# An antibody interface with a sulfur carrier protein

The target is the sulfur carrier subunit of molybdopterin synthase from Oceanospirillaceae. The site spans helical segments, adjoining loops and a short stretch of strand, and the binder is an antibody Fv.

Target sequence: MIRVYFFAKIKEQLSLDFFDLDIKTPCTVFDIRKSLISEFNTYEKLFSIDYAICAVNQELSDEKKCVESNDEVAFFPPVTGG

Starting design: VH: QVQLQESGPGLVKPSETLSLTCTVSGFSISYYPWHWVRQAPGKGLEWLGVINLDGDTYYNTPFTSRLTISVDTSKNQFSLKLSSVTAADTAVYYCAREGGGALKHWGQGTLVTVSS VL: EIVLTQSPDFQSVTPKEKVTITCRASQSVSKLLHWYQQKPDQSPKLLIKHISTLESGIPSRFSGSGSGTDFTLTINSLEAEDAATYYCQQGTGDPFTFGQGTKLEIK

A model of the two together, with the target as the first chain:
């Protein structure tokens, strides 16, 4: 199980600060993204690789980053200038 | 302050199309999934369908041939059309905004009666 | 389709008593199970999202629990204003589904 935190517009649109994802660890950021899309299929665009950025333990991470049960995972949108 | 308001005719004749609009204030309609739910008099809640963030629609199985949900972003509205109505379609119709699989914000509901 | 079956359909209850309403799913549901309260002539109101998370402004006498296929809404000390119909809803599957409802009345 991994607790996934949401920030900015992702947090606002989901109306959730976090979600406890039932996923076998170790896994990758790609696996987590795919599982989030499955859990929140009406929000698929919000979690797409083209929009949502992932950080693991406060470091920006690519799709291949290995994630374990103790890791802190966060998703947030890119910064946009108005 | 989020507000959803259903509007449309309260009386529809059998075999015609029921058409409702939900006007949204306090949120941009482009950022959330939007649902229609109905409740026949004295009955439980029945989910009709959703339009999600990317414009895809999903309809409850009994309604797949009769139901259309659409969005008009310029008016911040989304709509329901239910074709070929019968008396069984008489209900209070609610629009609602989804948050994480839950329906947090609901309109007040509008009764639509299907009668000759 | 995931069918949600609530129990009981109806319950007459005394103020200050503990009330338990169950919701059973026909197949496993993730954490996307929610509870609503509906008073006569009103829209449904979200009480609890994601099994156990109380919505803002909902009194702490309400709680939710469960996992898999079996879920429970509990009212720990019933108040007269809690007379309403209660629905569970799942957002895991396509389509979303509601339980048939549980009506609570005050004795």
């Amino acid at each position: 199980m991994i607790r996934v935190y949401f920030f900015a517009k992702i947090k606002e649109q989901l109306s959730l600060d976090f979600f406890d994802l039932d996923i076998k660890t170790p896994c990758t950021v790609f696996d987590i993204r795919k599982s989030l899309i499955s859990e929140f299929n009406t929000y698929e665009k919000l979690f797409s690789i083209d929009y949502a950025i992932c950080a693991v333990n406060q470091e920006l991470s690519d799709e291949k980053k290995c994630v374990e049960s103790n890791d802190e995972v966060a998703f947030f949108p890119p910064v946009t200038g108005g | 302050q989020v507000q959803l308001q259903e509007s449309g005719p309260g009386l529809v004749k059998p075999s015609e199309t029921l058409s409702l609009t939900c006007t949204v204030s306090g949120f941009s309609i482009s950022y959330y999934p939007w649902h229609w739910v109905r409740q026949a008099p004295g009955k439980g809640l029945e989910w009709l369908g959703v339009i999600n963030l990317d414009g895809d629609t999903y309809y409850n199985t009994p309604f797949t041939s009769r139901l259309t949900i659409s969005v008009d972003t310029s008016k911040n509205q989304f709509s329901l059309k239910l074709s070929s109505v019968t008396a069984a379609d008489t209900a209070v119709y609610y629009c609602a905004r989804e948050g994480g699989g839950a329906l947090k914000h609901w309109g007040q509901g509008t009764l639509v009666t299907v009668s000759s | 389709e995931i069918v949600l079956t609530q129990s009981p359909d109806f319950q007459s209850v005394t103020p200050k008593e503990k009330v338990t309403i169950t919701c059973r799913a026909s197949q496993s549901v993730s954490k996307l199970l929610h509870w609503y309260q509906q008073k006569p002539d009103q829209s449904p109101k979200l009480l609890i999202k994601h099994i156990s998370t109380l919505e803002s402004g909902i009194p702490s006498r309400f709680s939710g629990s469960g996992s898999g296929t079996d879920f429970t809404l509990t009212i720990n000390s019933l108040e007269a204003e809690d007379a309403a119909t209660y629905y569970c809803q799942q957002g895991t599957g396509d389509p979303f589904t509601f339980g048939q409802g549980t009506k609570l009345e005050i004795k």

All structures and binding effects described here are computed predictions, not laboratory measurements. Numbering runs sequentially along each chain. Antibody residues are labelled heavy or light, and all others belong to the target. Each step is compared with the working design, the best variant so far, and its edits carry forward only where stated.

## The heavy loops and the light-chain flank

Step 1 combines heavy p.Pro33Asn with light p.His50Ile. The proline rests against Thr42 and Tyr43, the histidine against Leu16. Predicted affinity falls. The variant cannot be placed reliably on the target, and the loss of either packing contact could be responsible.

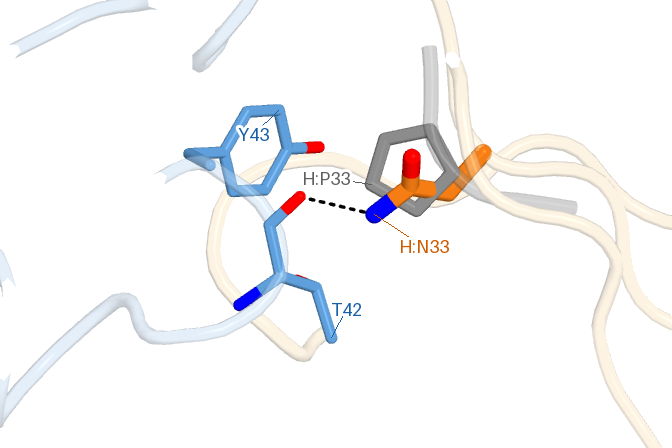
Heavy p.Pro33Asn beside Thr42 and Tyr43, with the old side chain gray, the new one orange and target residues blue. Throughout, dashed lines are the polar contacts of just the one model drawn; a bond that most other predictions lack is treated as absent in the text.

Step 2 makes heavy p.Gly99Val and p.Gly100Asn in CDR-H3. Heavy Gly99 grazes Gln13, Leu14 and Tyr43, while the heavy Gly100 backbone hydrogen-bonds to Tyr43 and the Leu14 backbone. The variant ranks lower, with no dependable binding geometry. Added side chains may crowd the site or disfavor a loop shape that glycine permits.

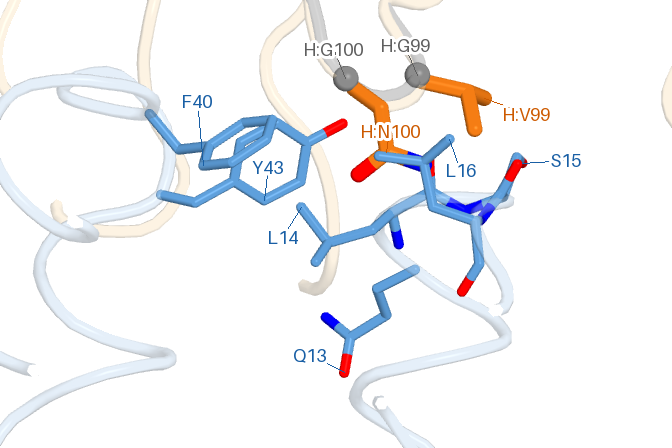
Heavy p.Gly99Val and p.Gly100Asn, overlaid on the earlier pose near Gln13, Leu14 and Tyr43.

Step 3 pairs heavy p.Tyr32Ser with light p.Ser30Arg. The tyrosine lies against Gln13, and the light serine hydrogen-bonds to Glu39. Computed binding holds about level. Light Arg30 forms a salt bridge with Glu39, while heavy Ser32 has no lasting contact. These changes, with shifts elsewhere, may offset one another.

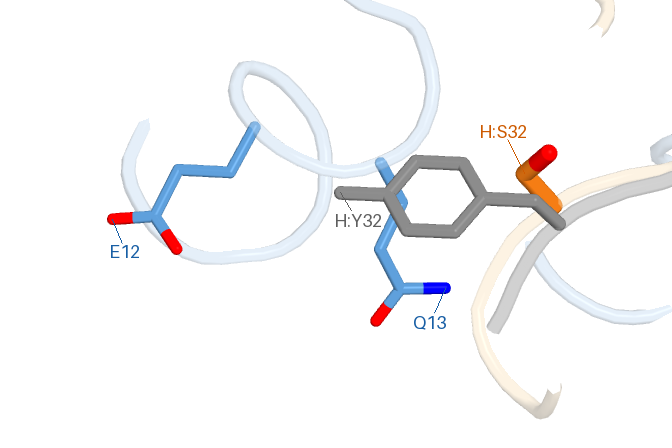
Heavy p.Tyr32Ser beside Glu12 and Gln13.

Step 4 tests heavy p.Glu98Arg. The glutamate packs against Thr42 and Tyr43, hydrogen-bonding to the former through its side chain and the latter through its backbone. The edit is predicted to diminish binding. The new pose is uncertain, but a longer, positive side chain probably cannot replace this hydrogen-bond acceptor.

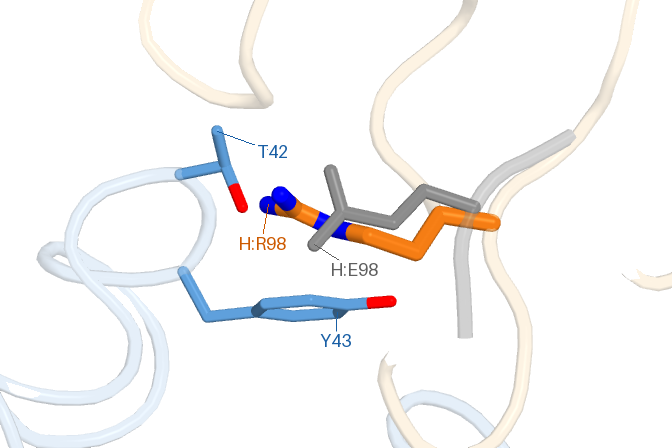
Heavy p.Glu98Arg, overlaid on the earlier pose near Thr42 and Tyr43.

## Around target Glu39 and Thr42

Step 5 introduces heavy p.Tyr31Arg and light p.Leu32Arg. The tyrosine meets Gln13 through packing and a backbone hydrogen bond, and the leucine touches Phe19 and Phe40. The ranking hardly moves. Light Arg32 makes a salt bridge with Glu39 and bonds to the Ser38 and Glu39 backbones. Heavy Arg31 retains the Gln13 contacts but approaches Lys9, where repulsion may cancel any gain.

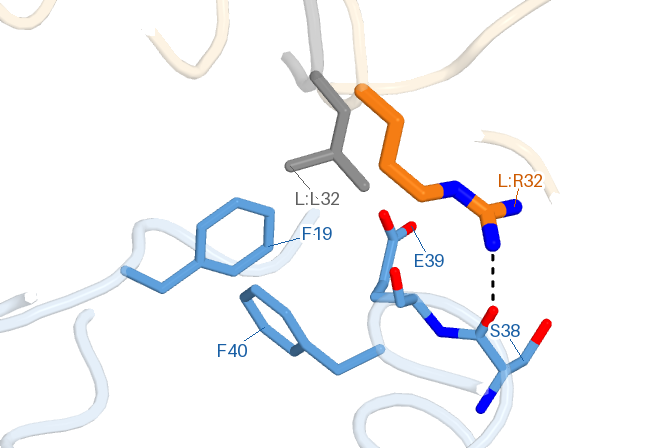
Light p.Leu32Arg among Phe19, Ser38, Glu39 and Phe40.

In step 6, heavy p.Val50Asn replaces a valine lying against Thr42, and light p.Leu32Gln replaces the leucine beside Phe19 and Phe40. Predicted affinity rises sharply, and both edits enter the working design. Light Gln32 hydrogen-bonds to the Glu39 backbone. Heavy Asn50 only brushes Thr42, but heavy Leu53 gains a backbone-to-backbone bond with that residue. The new bonds plausibly help, though neither edit can be credited alone.

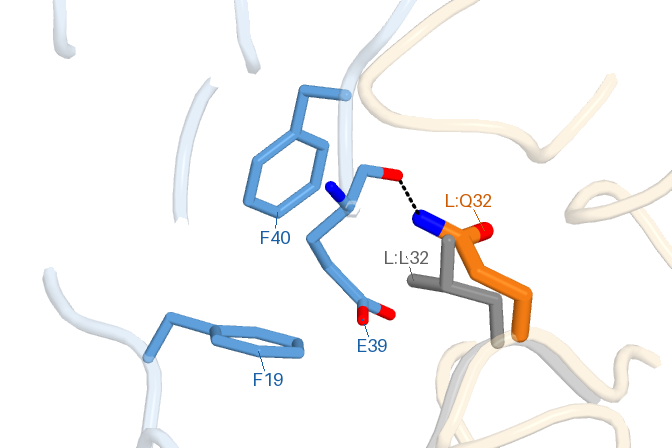
Light p.Leu32Gln beside Phe19, Glu39 and Phe40.

Step 7 makes heavy p.Asn52Asp and light p.Pro95Ser. The asparagine rests on Thr42, while the proline has no consistent target contact. Computed binding is essentially unchanged. Heavy Asp52 preserves the packing and light Ser95 stays unengaged, which may explain the tolerance. An added bond from light Gln32 to Glu39 brings no evident benefit.

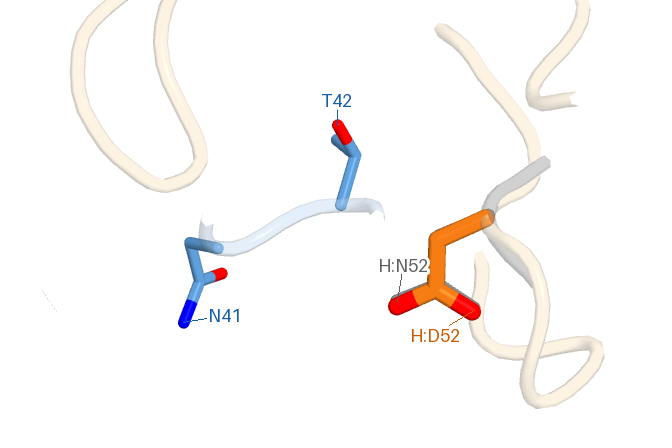
Heavy p.Asn52Asp beside Asn41 and Thr42.

Step 8 combines heavy p.Glu98His with light p.Gln32Asp, replacing the partners of Thr42 and Tyr43 and of the Glu39 backbone, respectively. The variant scores far below the working design and has no trustworthy pose. Losing the glutamate and placing an acid near Glu39 are both plausible costs.

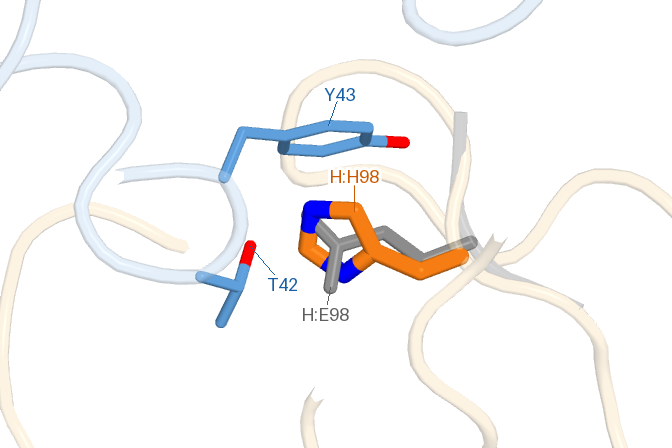
Heavy p.Glu98His, overlaid on the earlier pose near Thr42 and Tyr43.

Step 9 introduces light p.Lys31Tyr and p.Ile51Thr. The lysine lies along Phe19 and Asp20 and bonds to the Asp20 backbone, whereas the isoleucine makes no stable contact. Computed binding goes down. Light Tyr31 merely skims Met1, Phe19 and Asp20, and light Thr51 adds no contact, so losing the lysine is the likelier cause.

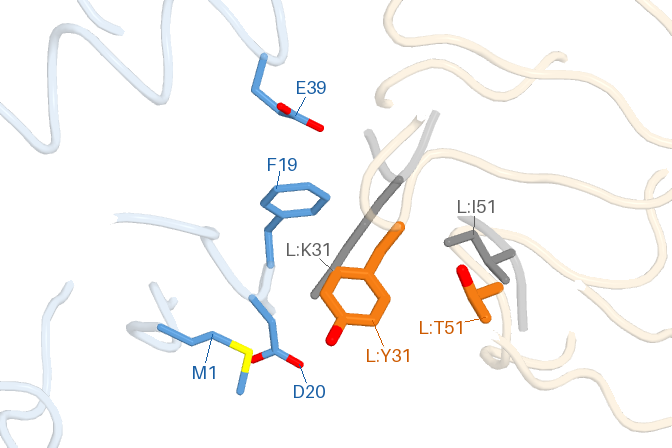
Light p.Lys31Tyr and p.Ile51Thr with Met1, Phe19, Asp20 and Glu39.

Step 10 pairs heavy p.Tyr32Thr, at the Gln13 contact, with heavy p.Glu98Gln, at the Thr42 and Tyr43 contacts. Predicted affinity falls steeply, and no reliable pose emerges. Glutamine keeps glutamate's shape without its charge, so charge may matter, although removing the tyrosine ring confounds the comparison.

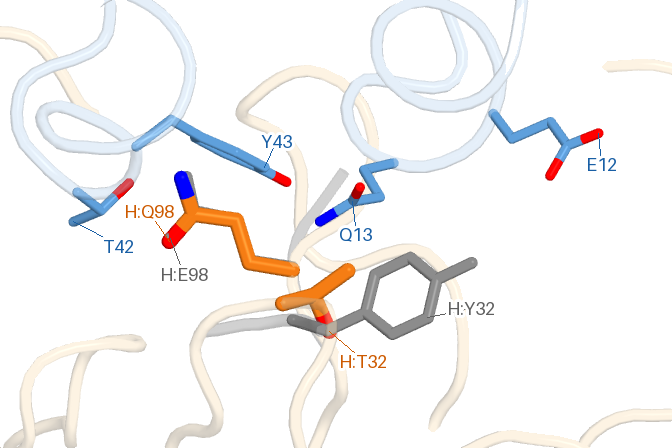
Heavy p.Tyr32Thr and p.Glu98Gln, overlaid on the earlier pose near Gln13, Thr42 and Tyr43.

Step 11 tests light p.Gln32Lys, replacing the amide bonded to the Glu39 backbone. The variant ranks much lower. Yet the lysine packs against Glu39 and bonds to its backbone and that of Ser38. These contacts do not explain the loss.

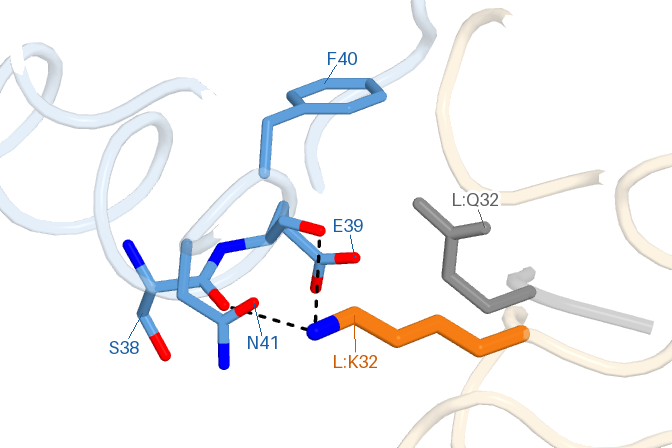
Light p.Gln32Lys among Ser38, Glu39, Phe40 and Asn41.

## CDR-H3 between target Ser15 and Tyr43

Step 12 makes heavy p.Lys104Glu, where the lysine has no persistent target contact. The edit is predicted to boost binding and is kept. Heavy Glu104 hydrogen-bonds to Ser15, suggesting that an acceptor here takes advantage of the serine's hydroxyl.

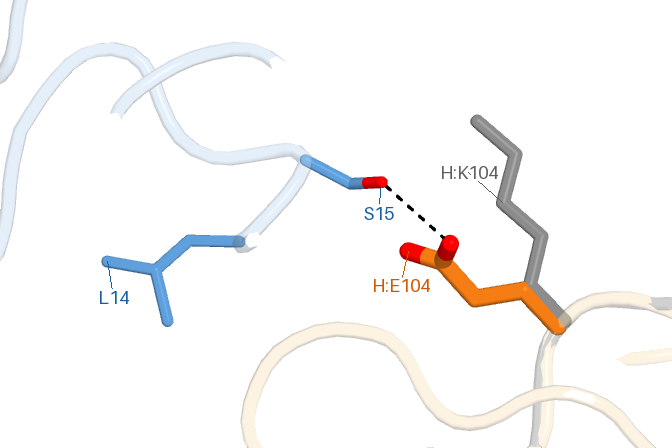
Heavy p.Lys104Glu beside Leu14 and Ser15.

Step 13 combines heavy p.Glu98Asn and p.Gly99Met. The glutamate engages Thr42 and Tyr43, while the glycine lightly touches Gln13, Leu14, Ser15 and Tyr43. Computed binding goes down sharply, leaving the geometry unresolved. Asparagine may fall short of Thr42, and methionine may lack room.

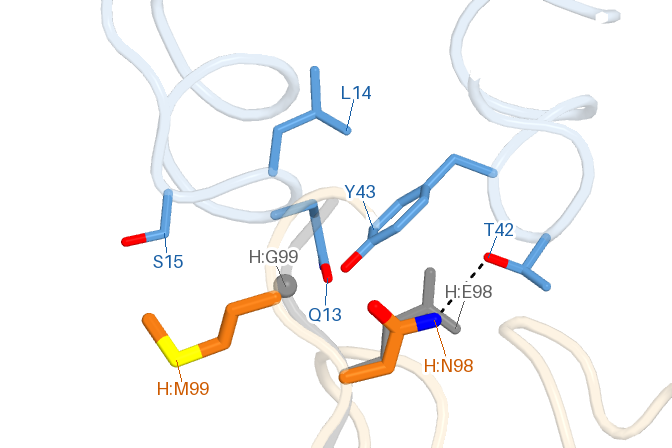
Heavy p.Glu98Asn and p.Gly99Met with Gln13, Leu14, Ser15, Thr42 and Tyr43.

Step 14 brings together heavy p.Gly100Lys and light p.Ser30His. The glycine backbone bonds to Tyr43, and the serine to Glu39. This variant ranks far lower and cannot be positioned with confidence. As in step 2, crowding in CDR-H3 is plausible, but the light edit could also contribute.

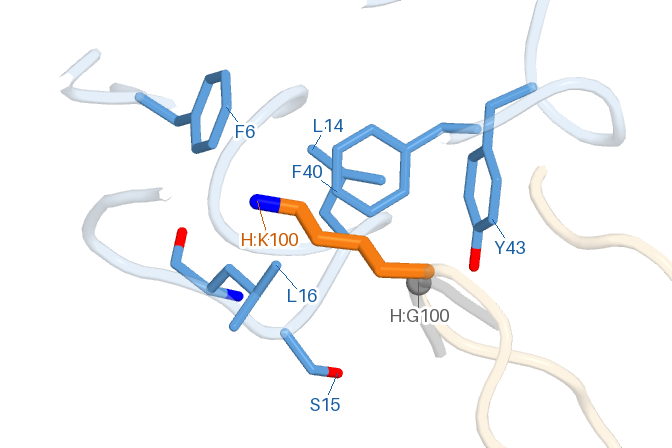
Heavy p.Gly100Lys, overlaid on the earlier pose near Leu14, Leu16, Phe40 and Tyr43.

Step 15 makes heavy p.Asp54Thr and p.Glu98Asp. The original aspartate sits near the like-charged Glu44, and the glutamate bonds to Thr42 and Tyr43. Predicted affinity falls. Heavy Thr54 rests on Lys45, and heavy Asp98 engages Tyr43 but not Thr42, which also loses its bond to heavy Leu53. The shorter acid's reduced reach may outweigh any relief of repulsion.

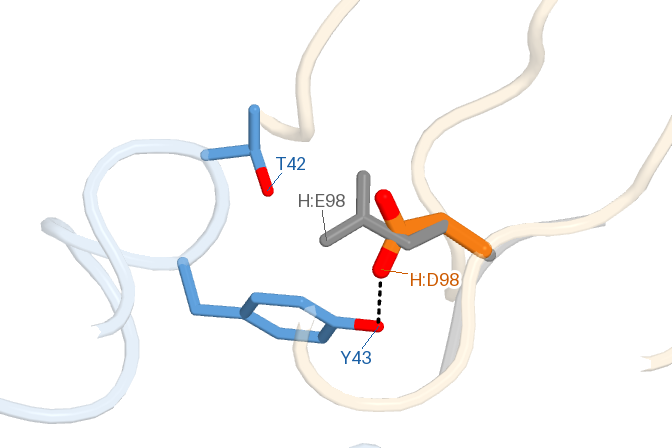
Heavy p.Glu98Asp beside Thr42 and Tyr43.

## The flanks at target Glu39 and Lys9

Step 16 tests light p.Ser30Tyr, where the serine hydrogen-bonds to Glu39. The variant scores below the working design. The tyrosine only grazes Glu39, probably because its ring carries the hydroxyl out of bonding position, and new packing elsewhere does not compensate.

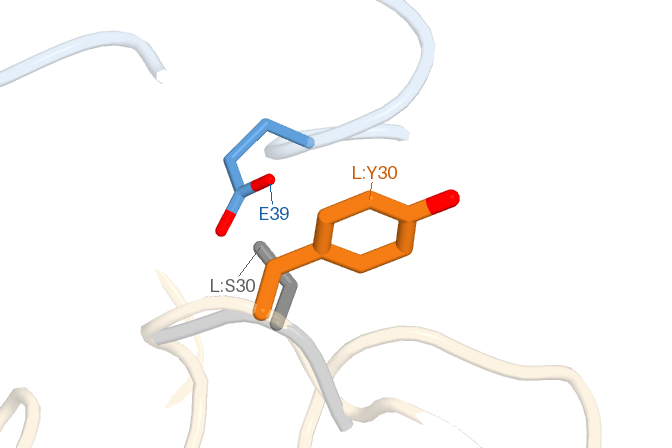
Light p.Ser30Tyr beside Glu39.

Step 17 pairs heavy p.Tyr31Asp with light p.Thr92Tyr. The heavy tyrosine packs against Gln13 and bonds to it through the backbone, while the threonine brushes Asn41. Computed binding goes up, and both edits are kept. Heavy Asp31 preserves the backbone bond and forms a salt bridge with Lys9, and the light Tyr92 backbone bonds to Asn41. Heavy Leu53 also gains contact with Leu46, and heavy Asp54 bonds to the Lys45 backbone. Charge pairing likely contributes, but its share is not isolated.

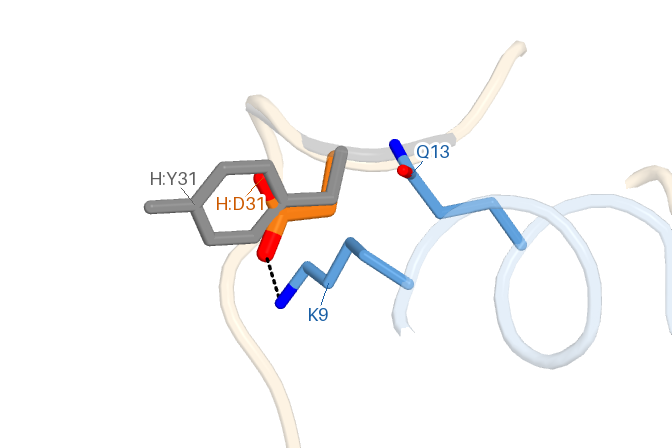
Heavy p.Tyr31Asp beside Lys9 and Gln13.

Step 18 makes light p.Gln32His, at the contact with the Glu39 backbone. Predicted affinity stays about the same, so glutamine remains. Histidine keeps that bond, adds one to the Glu39 side chain and packs against Phe19 and Phe40. Light His50 loses its Phe19 contact, perhaps balancing these gains.

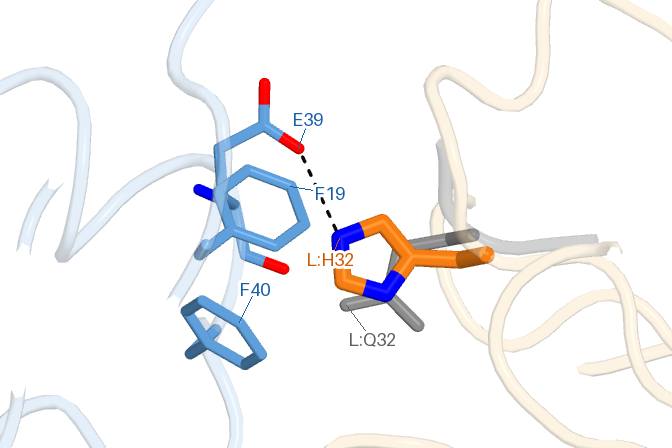
Light p.Gln32His beside Phe19, Glu39 and Phe40.

## The whole interface

The best design is the one from step 17. It carries heavy p.Tyr31Asp, p.Val50Asn and p.Lys104Glu with light p.Leu32Gln and p.Thr92Tyr. It ranks far higher than the start, and its interface is predicted with confidence.

Final design: VH: QVQLQESGPGLVKPSETLSLTCTVSGFSISDYPWHWVRQAPGKGLEWLGNINLDGDTYYNTPFTSRLTISVDTSKNQFSLKLSSVTAADTAVYYCAREGGGALEHWGQGTLVTVSS VL: EIVLTQSPDFQSVTPKEKVTITCRASQSVSKQLHWYQQKPDQSPKLLIKHISTLESGIPSRFSGSGSGTDFTLTINSLEAEDAATYYCQQGYGDPFTFGQGTKLEIK

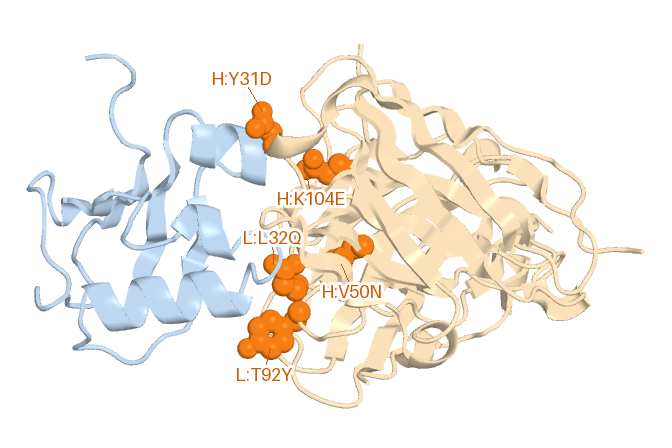
The final complex, with the target pale blue, the binder pale orange and side chains that differ from the start as orange spheres.

The predictions favor a binder centred on Thr42 and Tyr43, with heavy Glu98 supplying hydrogen bonds and heavy Pro33, Asn52 and Leu53 and light Phe96 packing around them. Every variant that replaces heavy Glu98 ranks lower. So do those replacing heavy Pro33, Gly99 or Gly100, although these are tested only in paired edits.

Around this core, the predictions favor well-placed polar groups: an acceptor at heavy 104 for Ser15, a small hydroxyl at light 30 for Glu39, and glutamine or histidine at light 32 for the Glu39 backbone. Paired edits also support an acid at heavy 31 facing Lys9, asparagine at heavy 50, tyrosine at light 92 and a retained lysine at light 31 along Phe19. The predictions argue against bulk at heavy 99 and 100, a shortened or non-acidic side chain at heavy 98, tyrosine at light 30 and lysine at light 32.